# Shaping a minibinder for a urea amidolyase-related protein

A tryptophan sits in a loop of this target, a urea amidolyase-related protein from Pseudomonadota, near a leucine-rich helix flanked by acidic residues. An 84-residue helical minibinder is modelled against that surface. All structures and changes in binding here are computed from predicted interfaces, not measured.

Target sequence: MIEVISATALATIQDLGRHGSLGYGVGTSGAMDTLSLQLGNLLLGNDEDAAGIEIPLFPFEVRFVEDCTFAITGAACSARLDGERLPGKWVAQARKNQVLKLSYPTTGSRAYLCLAGGVDVPQVLGSRSTQLRGAFGGWQGRALQQGGVITPVSQLLGS

Starting binder: DRAREKMRELIRAFMKIARKAKEEKARNKGRLSEEEKERYRRLFRRAVKEFVKVFRKYGGEEYGFNVEEMVELLEDQFEEILNQ

Folding the sequences together gives this model.
Amino acid sequence: MIEVISATALATIQDLGRHGSLGYGVGTSGAMDTLSLQLGNLLLGNDEDAAGIEIPLFPFEVRFVEDCTFAITGAACSARLDGERLPGKWVAQARKNQVLKLSYPTTGSRAYLCLAGGVDVPQVLGSRSTQLRGAFGGWQGRALQQGGVITPVSQLLGS
Amino acid sequence: DRAREKMRELIRAFMKIARKAKEEKARNKGRLSEEEKERYRRLFRRAVKEFVKVFRKYGGEEYGFNVEEMVELLEDQFEEILNQ
């Protein structure tokens, strides 16, 4: 699991979106850059529809409560794990208590932080995506906040 | 755009190959025959070849990944599935 240290902006949990509820006036939500989210999930061996964290504003900072394999895709942000740059590799392993900081990107607008197993939040109307306008889905229907805890889905047999 | 859709299709193909291998392995009490492993390896190699081609052509580095490193990670994950 991870604890949010700094999330002063609209960082939200998103999957590929909520597509079966348009008849009830409910929007799809989901990642603005689905390809980047799917790439992160692919590199971690997650299901295609696993949820990740969409990060539109920086800096964004989390502490790993437990050892965790993660991927960063999307915007080309500077990533540091306990102050050490992560050059050339966007899949990495964090040890317990390490701090990941994402800084302003050189290109692109949104980064995606994916966790091995995906993000474990309840599905609402078939999706884990956050709908800010409706205040439902994702992490309690809202953007991530300092002190918020996000838990990865438990994996079977390491893959 | 069309390039993004093609990349998404290739990602789905990878995930499908991995899922089918895991499911068949589970049916066979955690084992695949050498013939079954090689069949999945051929499918995987074809998918990797196409992925590298498309991803390099349509700017895979814009998504923050080195294509060769990404392929290496995928190959490691896939071999683990086949041999575990």

Each candidate makes one or more swaps in the binder and is compared with the parent sequence, the best design so far.

## 1. Phe14Lys

Problem: Phe14, in the binder's first helix, packs against target Leu42. Can lysine take its place?

Solution: Computed binding goes down, and no reliable pose emerges. A charged side chain is probably a poor partner for the nonpolar leucine. Phe14 stays.

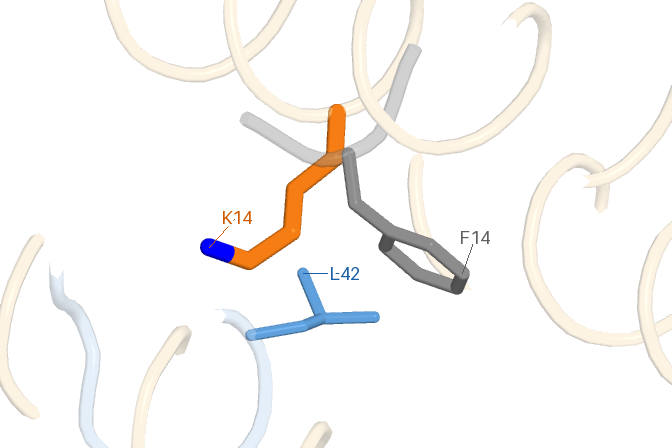
Phe14Lys beside target Leu42, with the old side chain gray, the new one orange and the target's residues blue. Throughout, dashed lines are the polar contacts of just the one model drawn; the text goes by what most predictions agree on, which may be fewer bonds.

## 2. Arg8Gln

Problem: Arg8, also in the first helix, rests on target Leu35. What does glutamine do here?

Solution: The swap is computed to be favorable and is kept. Gln8 still touches target Leu35 and adds hydrogen bonds to target Thr34 and Gln38. Its shorter, neutral amide seems well matched to these polar neighbors.

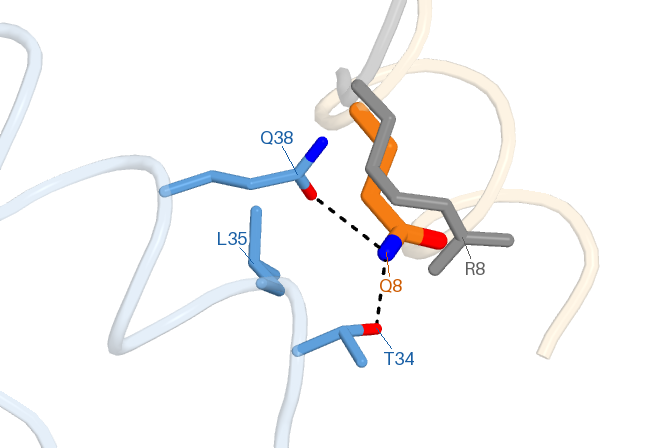
Arg8Gln with target Thr34, Leu35 and Gln38.

## 3. Arg4Lys + Gln8Tyr

Problem: Arg4, early in the first helix, forms a salt bridge with target Asp33 and joins Gln8 on target Leu35. How do lysine and tyrosine compare?

Solution: The candidate scores far below the parent sequence and has no dependable pose. Lysine has less reach than arginine, and tyrosine may disrupt the amide's hydrogen bonds. Either could be responsible, and both are dropped.

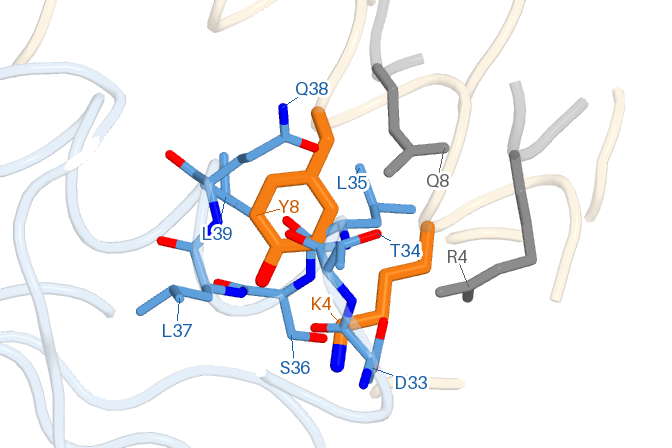
Arg4Lys + Gln8Tyr laid onto the earlier design's pose, near target Asp33, Thr34, Leu35 and Gln38.

## 4. Arg4Leu + Ile11Leu

Problem: Arg4 pairs with target Asp33, while Ile11 nestles among target Gln38, Leu39 and Leu42. What if both become leucine?

Solution: Predicted binding is sharply reduced, and the binder's placement becomes uncertain. Leucine cannot form the salt bridge, and its branching may fit differently at position 11, but the effects cannot be separated. Neither swap is kept.

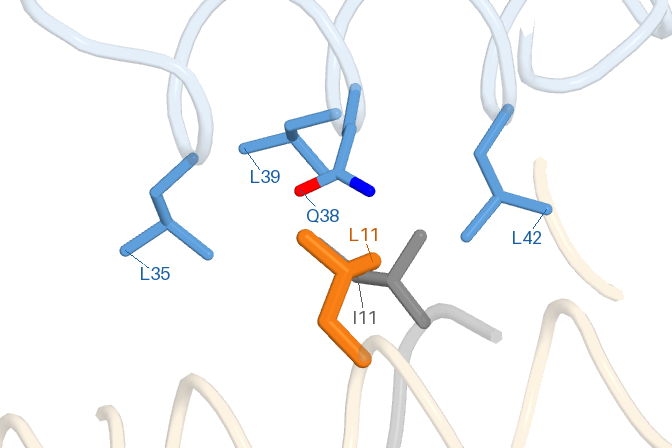
Ile11Leu among target Leu35, Gln38, Leu39 and Leu42.

## 5. Arg4Trp

Problem: Can tryptophan stand in for Arg4 against target Asp33 and Leu35?

Solution: This single swap is predicted to be very harmful, with no trustworthy pose. The broad ring may be unable to fit while offering the aspartate a hydrogen bond. Arg4 remains.

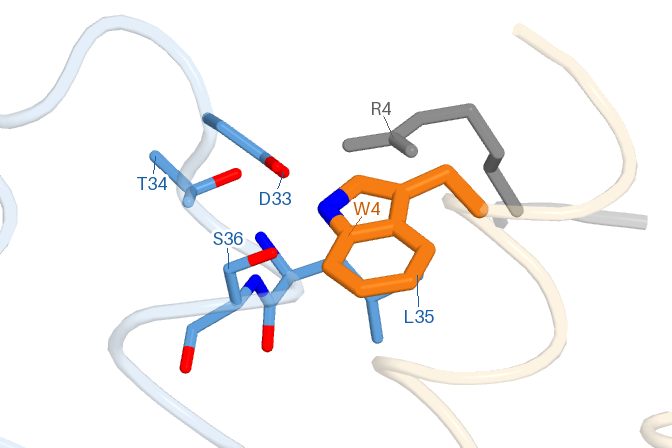
Arg4Trp laid onto the earlier design's pose, near target Asp33, Thr34, Leu35 and Ser36.

## 6. Met15Phe + Asn66Asp

Problem: Met15 in the first helix lies on target Asn41, Leu42 and Glu48, and the backbone of loop residue Asn66 hydrogen-bonds to target Trp90. What follows from changing both?

Solution: Computed binding goes up, and both swaps carry forward. Phe15 covers the same residues, perhaps more fully. Asp66 adds a backbone-to-backbone hydrogen bond with target Gly88, and binder Glu69 gains one to the target's Trp90 backbone. Either swap could supply the gain.

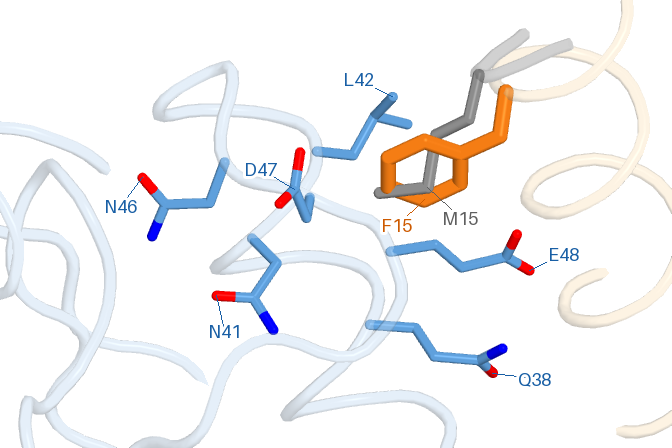
Met15Phe near target Gln38, Asn41, Leu42 and Glu48.

## 7. Phe55Asn + Met70Gln

Problem: Phe55 in the second helix and Met70 in the third both press on target Trp90. How do two amides fare?

Solution: The pair is computed to be strongly unfavorable and is discarded. Asn55 makes no lasting contact, Gln70 only grazes target Leu43, and binder Asp66 loses its backbone hydrogen bonds. The tryptophan likely needs nonpolar company.

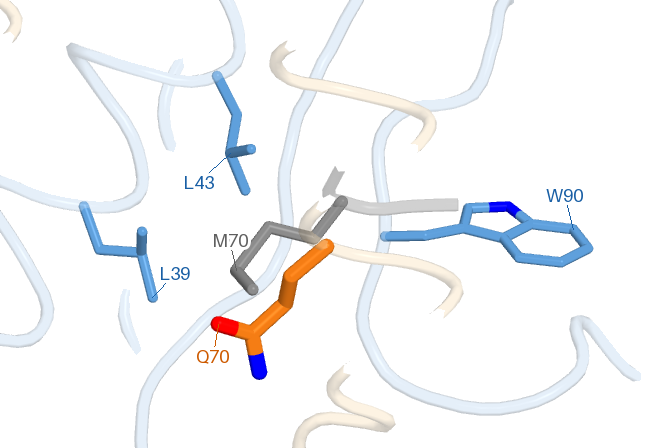
Met70Gln with target Leu39, Leu43 and Trp90.

## 8. Phe65Gly

Problem: Phe65, in the loop before the third helix, also packs against target Trp90. What happens without its side chain?

Solution: Predicted binding is improved, so Gly65 joins the parent sequence. The glycine makes little contact, but binder Tyr63 leaves target Thr107 to pack on target Gly74 and Trp90 and hydrogen-bond to target Ser36. Extra room or flexibility probably lets the loop resettle.

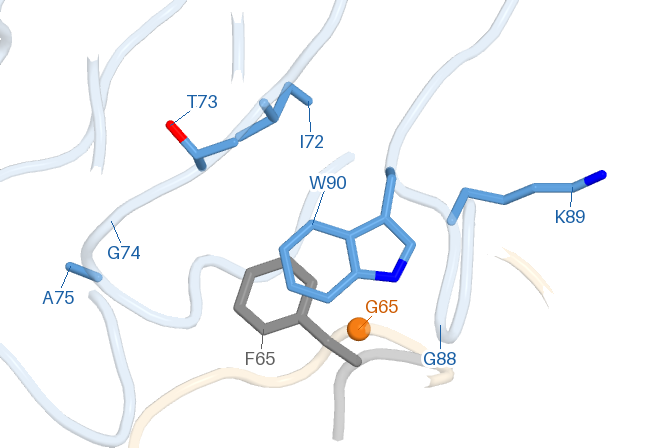
Phe65Gly near target Gly74, Gly88 and Trp90.

## 9. Arg12Ala + Gln77Arg

Problem: Arg12 in the first helix now only brushes target Gln38 and Glu48. Gln77 in the third hydrogen-bonds to the target backbone at Leu42, Leu43 and Gly45. What do alanine and arginine change?

Solution: Predicted binding is essentially unchanged, and the parent sequence stands. Ala12 makes little contact, while Arg77 lies against target Leu43, Leu44 and Gly45. Packing may offset the lost hydrogen bonds.

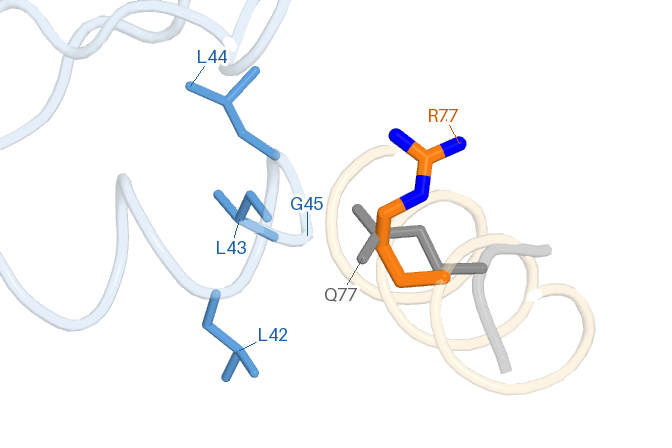
Gln77Arg beside target Leu42, Leu43, Leu44 and Gly45.

## 10. Gln77Val

Problem: Gln77 bonds to the backbone at the end of the target's helix. What does valine alone do there?

Solution: The swap is predicted to be harmless but brings no clear gain, so it is not adopted. Val77 simply touches target Gly45, which suggests that the glutamine's hydrogen bonds add little.

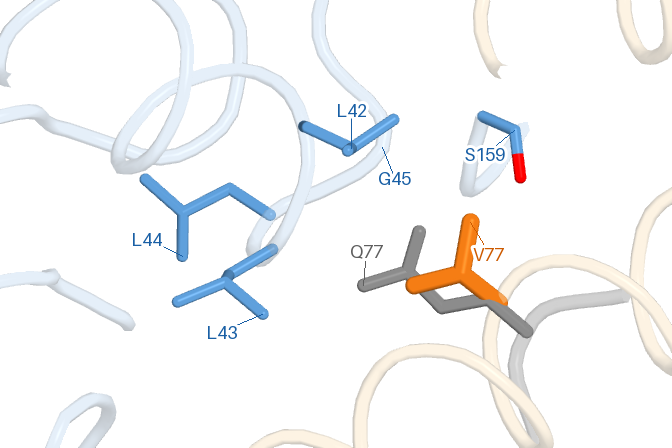
Gln77Val near target Leu42, Leu43, Leu44 and Gly45.

## 11. Arg4Glu + Leu73Glu

Problem: Arg4 pairs with target Asp33, and Leu73 in the third helix contacts target Leu43 and Val91. How does glutamate do at both positions?

Solution: The candidate scores below the parent sequence and is set aside. Glu4 puts a negative charge near target Asp33, and Glu73 keeps only the contact with target Val91. Repulsion is a plausible cause, though neither swap is isolated.

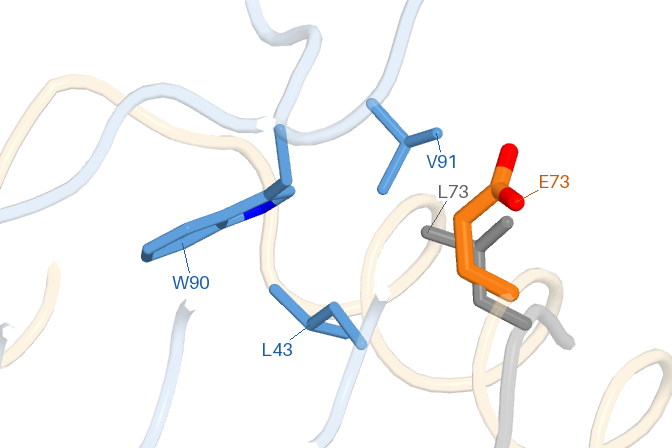
Leu73Glu with target Leu43, Trp90 and Val91.

## 12. Leu73Asn + Gln77Val

Problem: Leu73 spans target Leu43 and Val91, and Gln77 bonds to the nearby target backbone. What do asparagine and valine do together?

Solution: The combination is predicted to be helpful and is retained. Asn73 touches target Val91, and Val77 touches target Gly45. Valine alone was neutral, pointing to Asn73 or the pairing, but the contacts do not explain the gain.

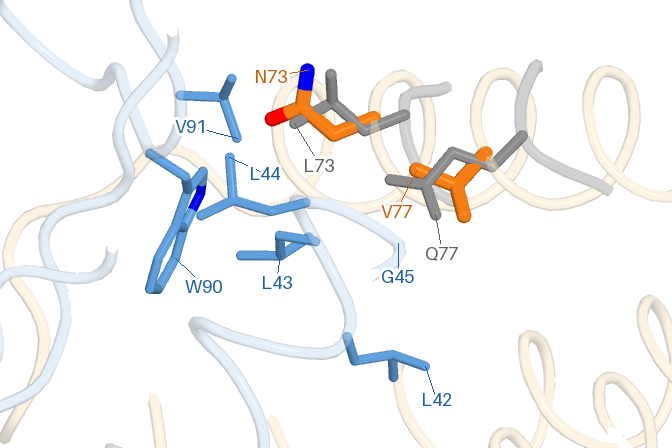
Leu73Asn + Gln77Val near target Leu43, Gly45, Trp90 and Val91.

## 13. Phe15Leu

Problem: Phe15 covers target Gln38, Asn41, Leu42 and Glu48. Can leucine do the same job?

Solution: Computed binding goes down steeply, so Phe15 stays. Leu15 misses target Asn41, and binder Arg4 and Met7 lose touch with target Leu35. A new salt bridge from binder Arg19 to target Glu48 does not compensate. Leucine apparently lacks the reach of phenylalanine or methionine.

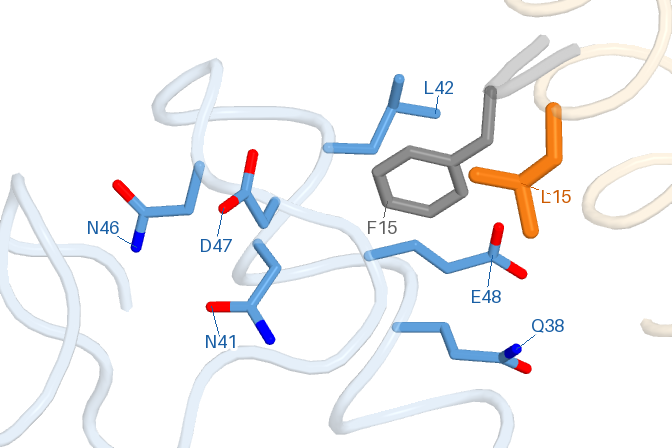
Phe15Leu near target Gln38, Asn41, Leu42 and Glu48.

## 14. Gly64Asn + Leu74Lys

Problem: Loop residue Gly64 skims target Ala76 and Gly88, while Leu74 in the third helix packs on target Leu42 and Leu43. What do asparagine and lysine bring?

Solution: The pair is computed to be unfavorable and is left behind. Asn64 gains a hydrogen bond to the target's Cys77 backbone, and Lys74 still meets both leucines. A charge against that oily patch may be costly, as may losing a flexible glycine.

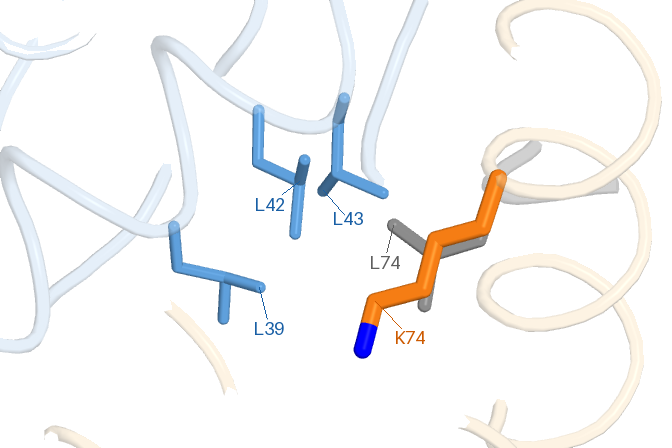
Leu74Lys with target Leu39, Leu42 and Leu43.

## 15. Arg4Tyr + Glu62Tyr + Tyr63Phe + Glu69Asp

Problem: Arg4 pairs with target Asp33, and Glu62, ending the second helix, bonds through its backbone to target Thr107. Tyr63 contacts target Ser36, Gly74 and Trp90, and Glu69 in the third helix also leans on that tryptophan. What do these four swaps yield?

Solution: The candidate scores about level with the parent sequence, which stays. Tyr4 hydrogen-bonds to target Asp33, Phe63 extends to target Leu35 and Leu39, and Asp69 bonds to the target's Trp90 backbone. Tyr62 loses the link to target Thr107. Gains and losses may cancel.

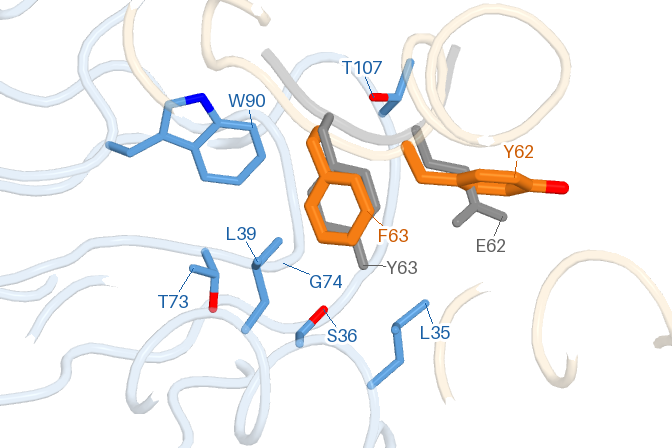
Glu62Tyr + Tyr63Phe near target Leu35, Ser36, Gly74, Trp90 and Thr107.

## 16. Phe14Met + Lys22Arg + Tyr63Phe + Glu69Asp

Problem: Phe14 rests on target Leu42, Lys22 in the first helix has no stable contact, and Tyr63 and Glu69 adjoin target Trp90. How does this set perform?

Solution: It scores above the parent sequence, and all four swaps are kept. Met14 preserves nonpolar contact with target Leu42, and Arg22 hydrogen-bonds to the target's Gly45 backbone. Phe63 stays on target Trp90, while Asp69 bonds to its backbone and touches target Lys89. The added bonds may help, but no single swap can be credited.

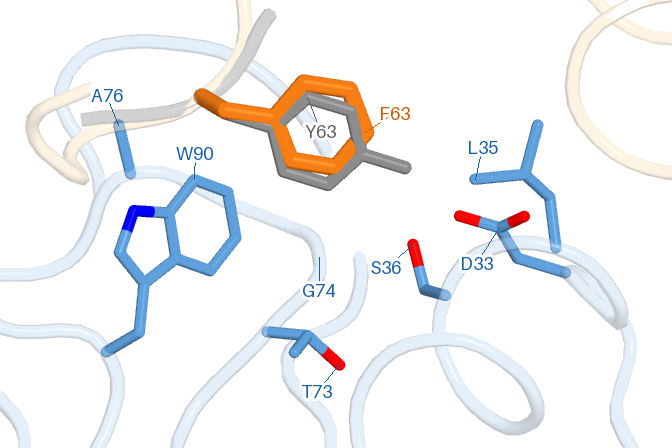
Tyr63Phe near target Ser36, Gly74 and Trp90.

## 17. Arg4Tyr

Problem: Arg4 still contacts target Asp33 and Leu35. What does tyrosine do on its own?

Solution: Predicted binding is about the same, and Arg4 is retained. Tyr4 packs on target Leu35 and hydrogen-bonds to target Asp33 and the target backbone at Thr34 and Leu35. Well-placed hydrogen bonds can apparently replace the salt bridge.

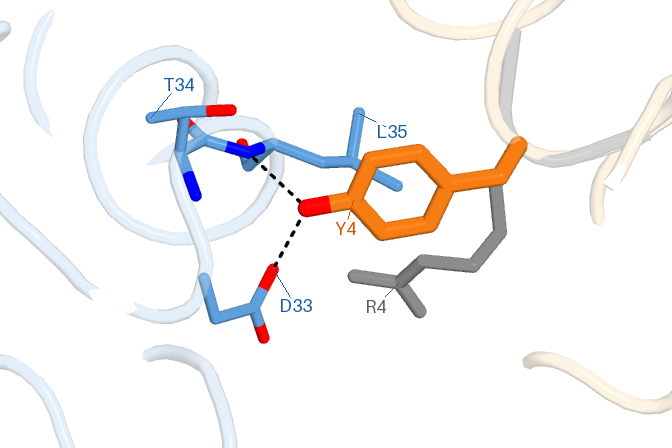
Arg4Tyr with target Asp33, Thr34 and Leu35.

## What the target wants

Candidate 16 is the best overall, with a confidently modelled interface and predicted binding far above that of the starting binder.

Final binder: DRAREKMQELIRAMFKIARKAREEKARNKGRLSEEEKERYRRLFRRAVKEFVKVFRKYGGEEFGGDVEDMVENLEDVFEEILNQ

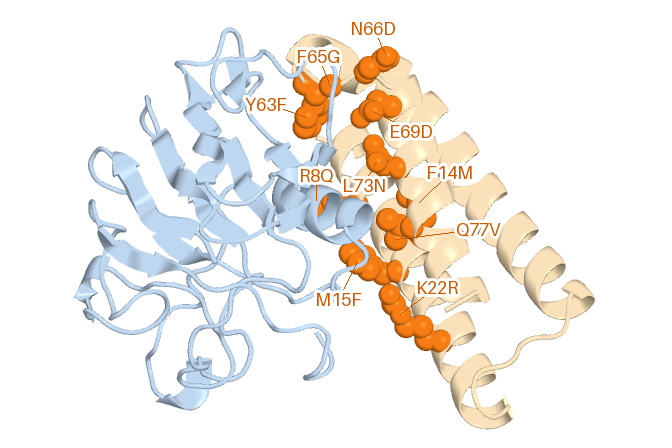
The final complex, with the target pale blue, the binder pale orange and side chains that differ from the start as orange spheres.

Against the target's helix, the predictions favor nonpolar side chains at binder positions 11, 14 and 74, glutamine at 8 and phenylalanine at 15. Position 4 suits arginine or tyrosine, each able to hydrogen-bond to target Asp33.

Around target Trp90, they favor nonpolar residues at binder positions 55 and 70, an aromatic ring at 63 and glycine at 65, with Asp66 and Asp69 making hydrogen bonds that involve backbone atoms. Binder position 73 accepts asparagine, and 77 is tolerant.

They disfavor lysine at binder position 14, tryptophan at 4 and leucine at 15. Combined swaps also caution against an acid facing target Asp33, lysine at binder position 74, and amides replacing the nonpolar pair on target Trp90.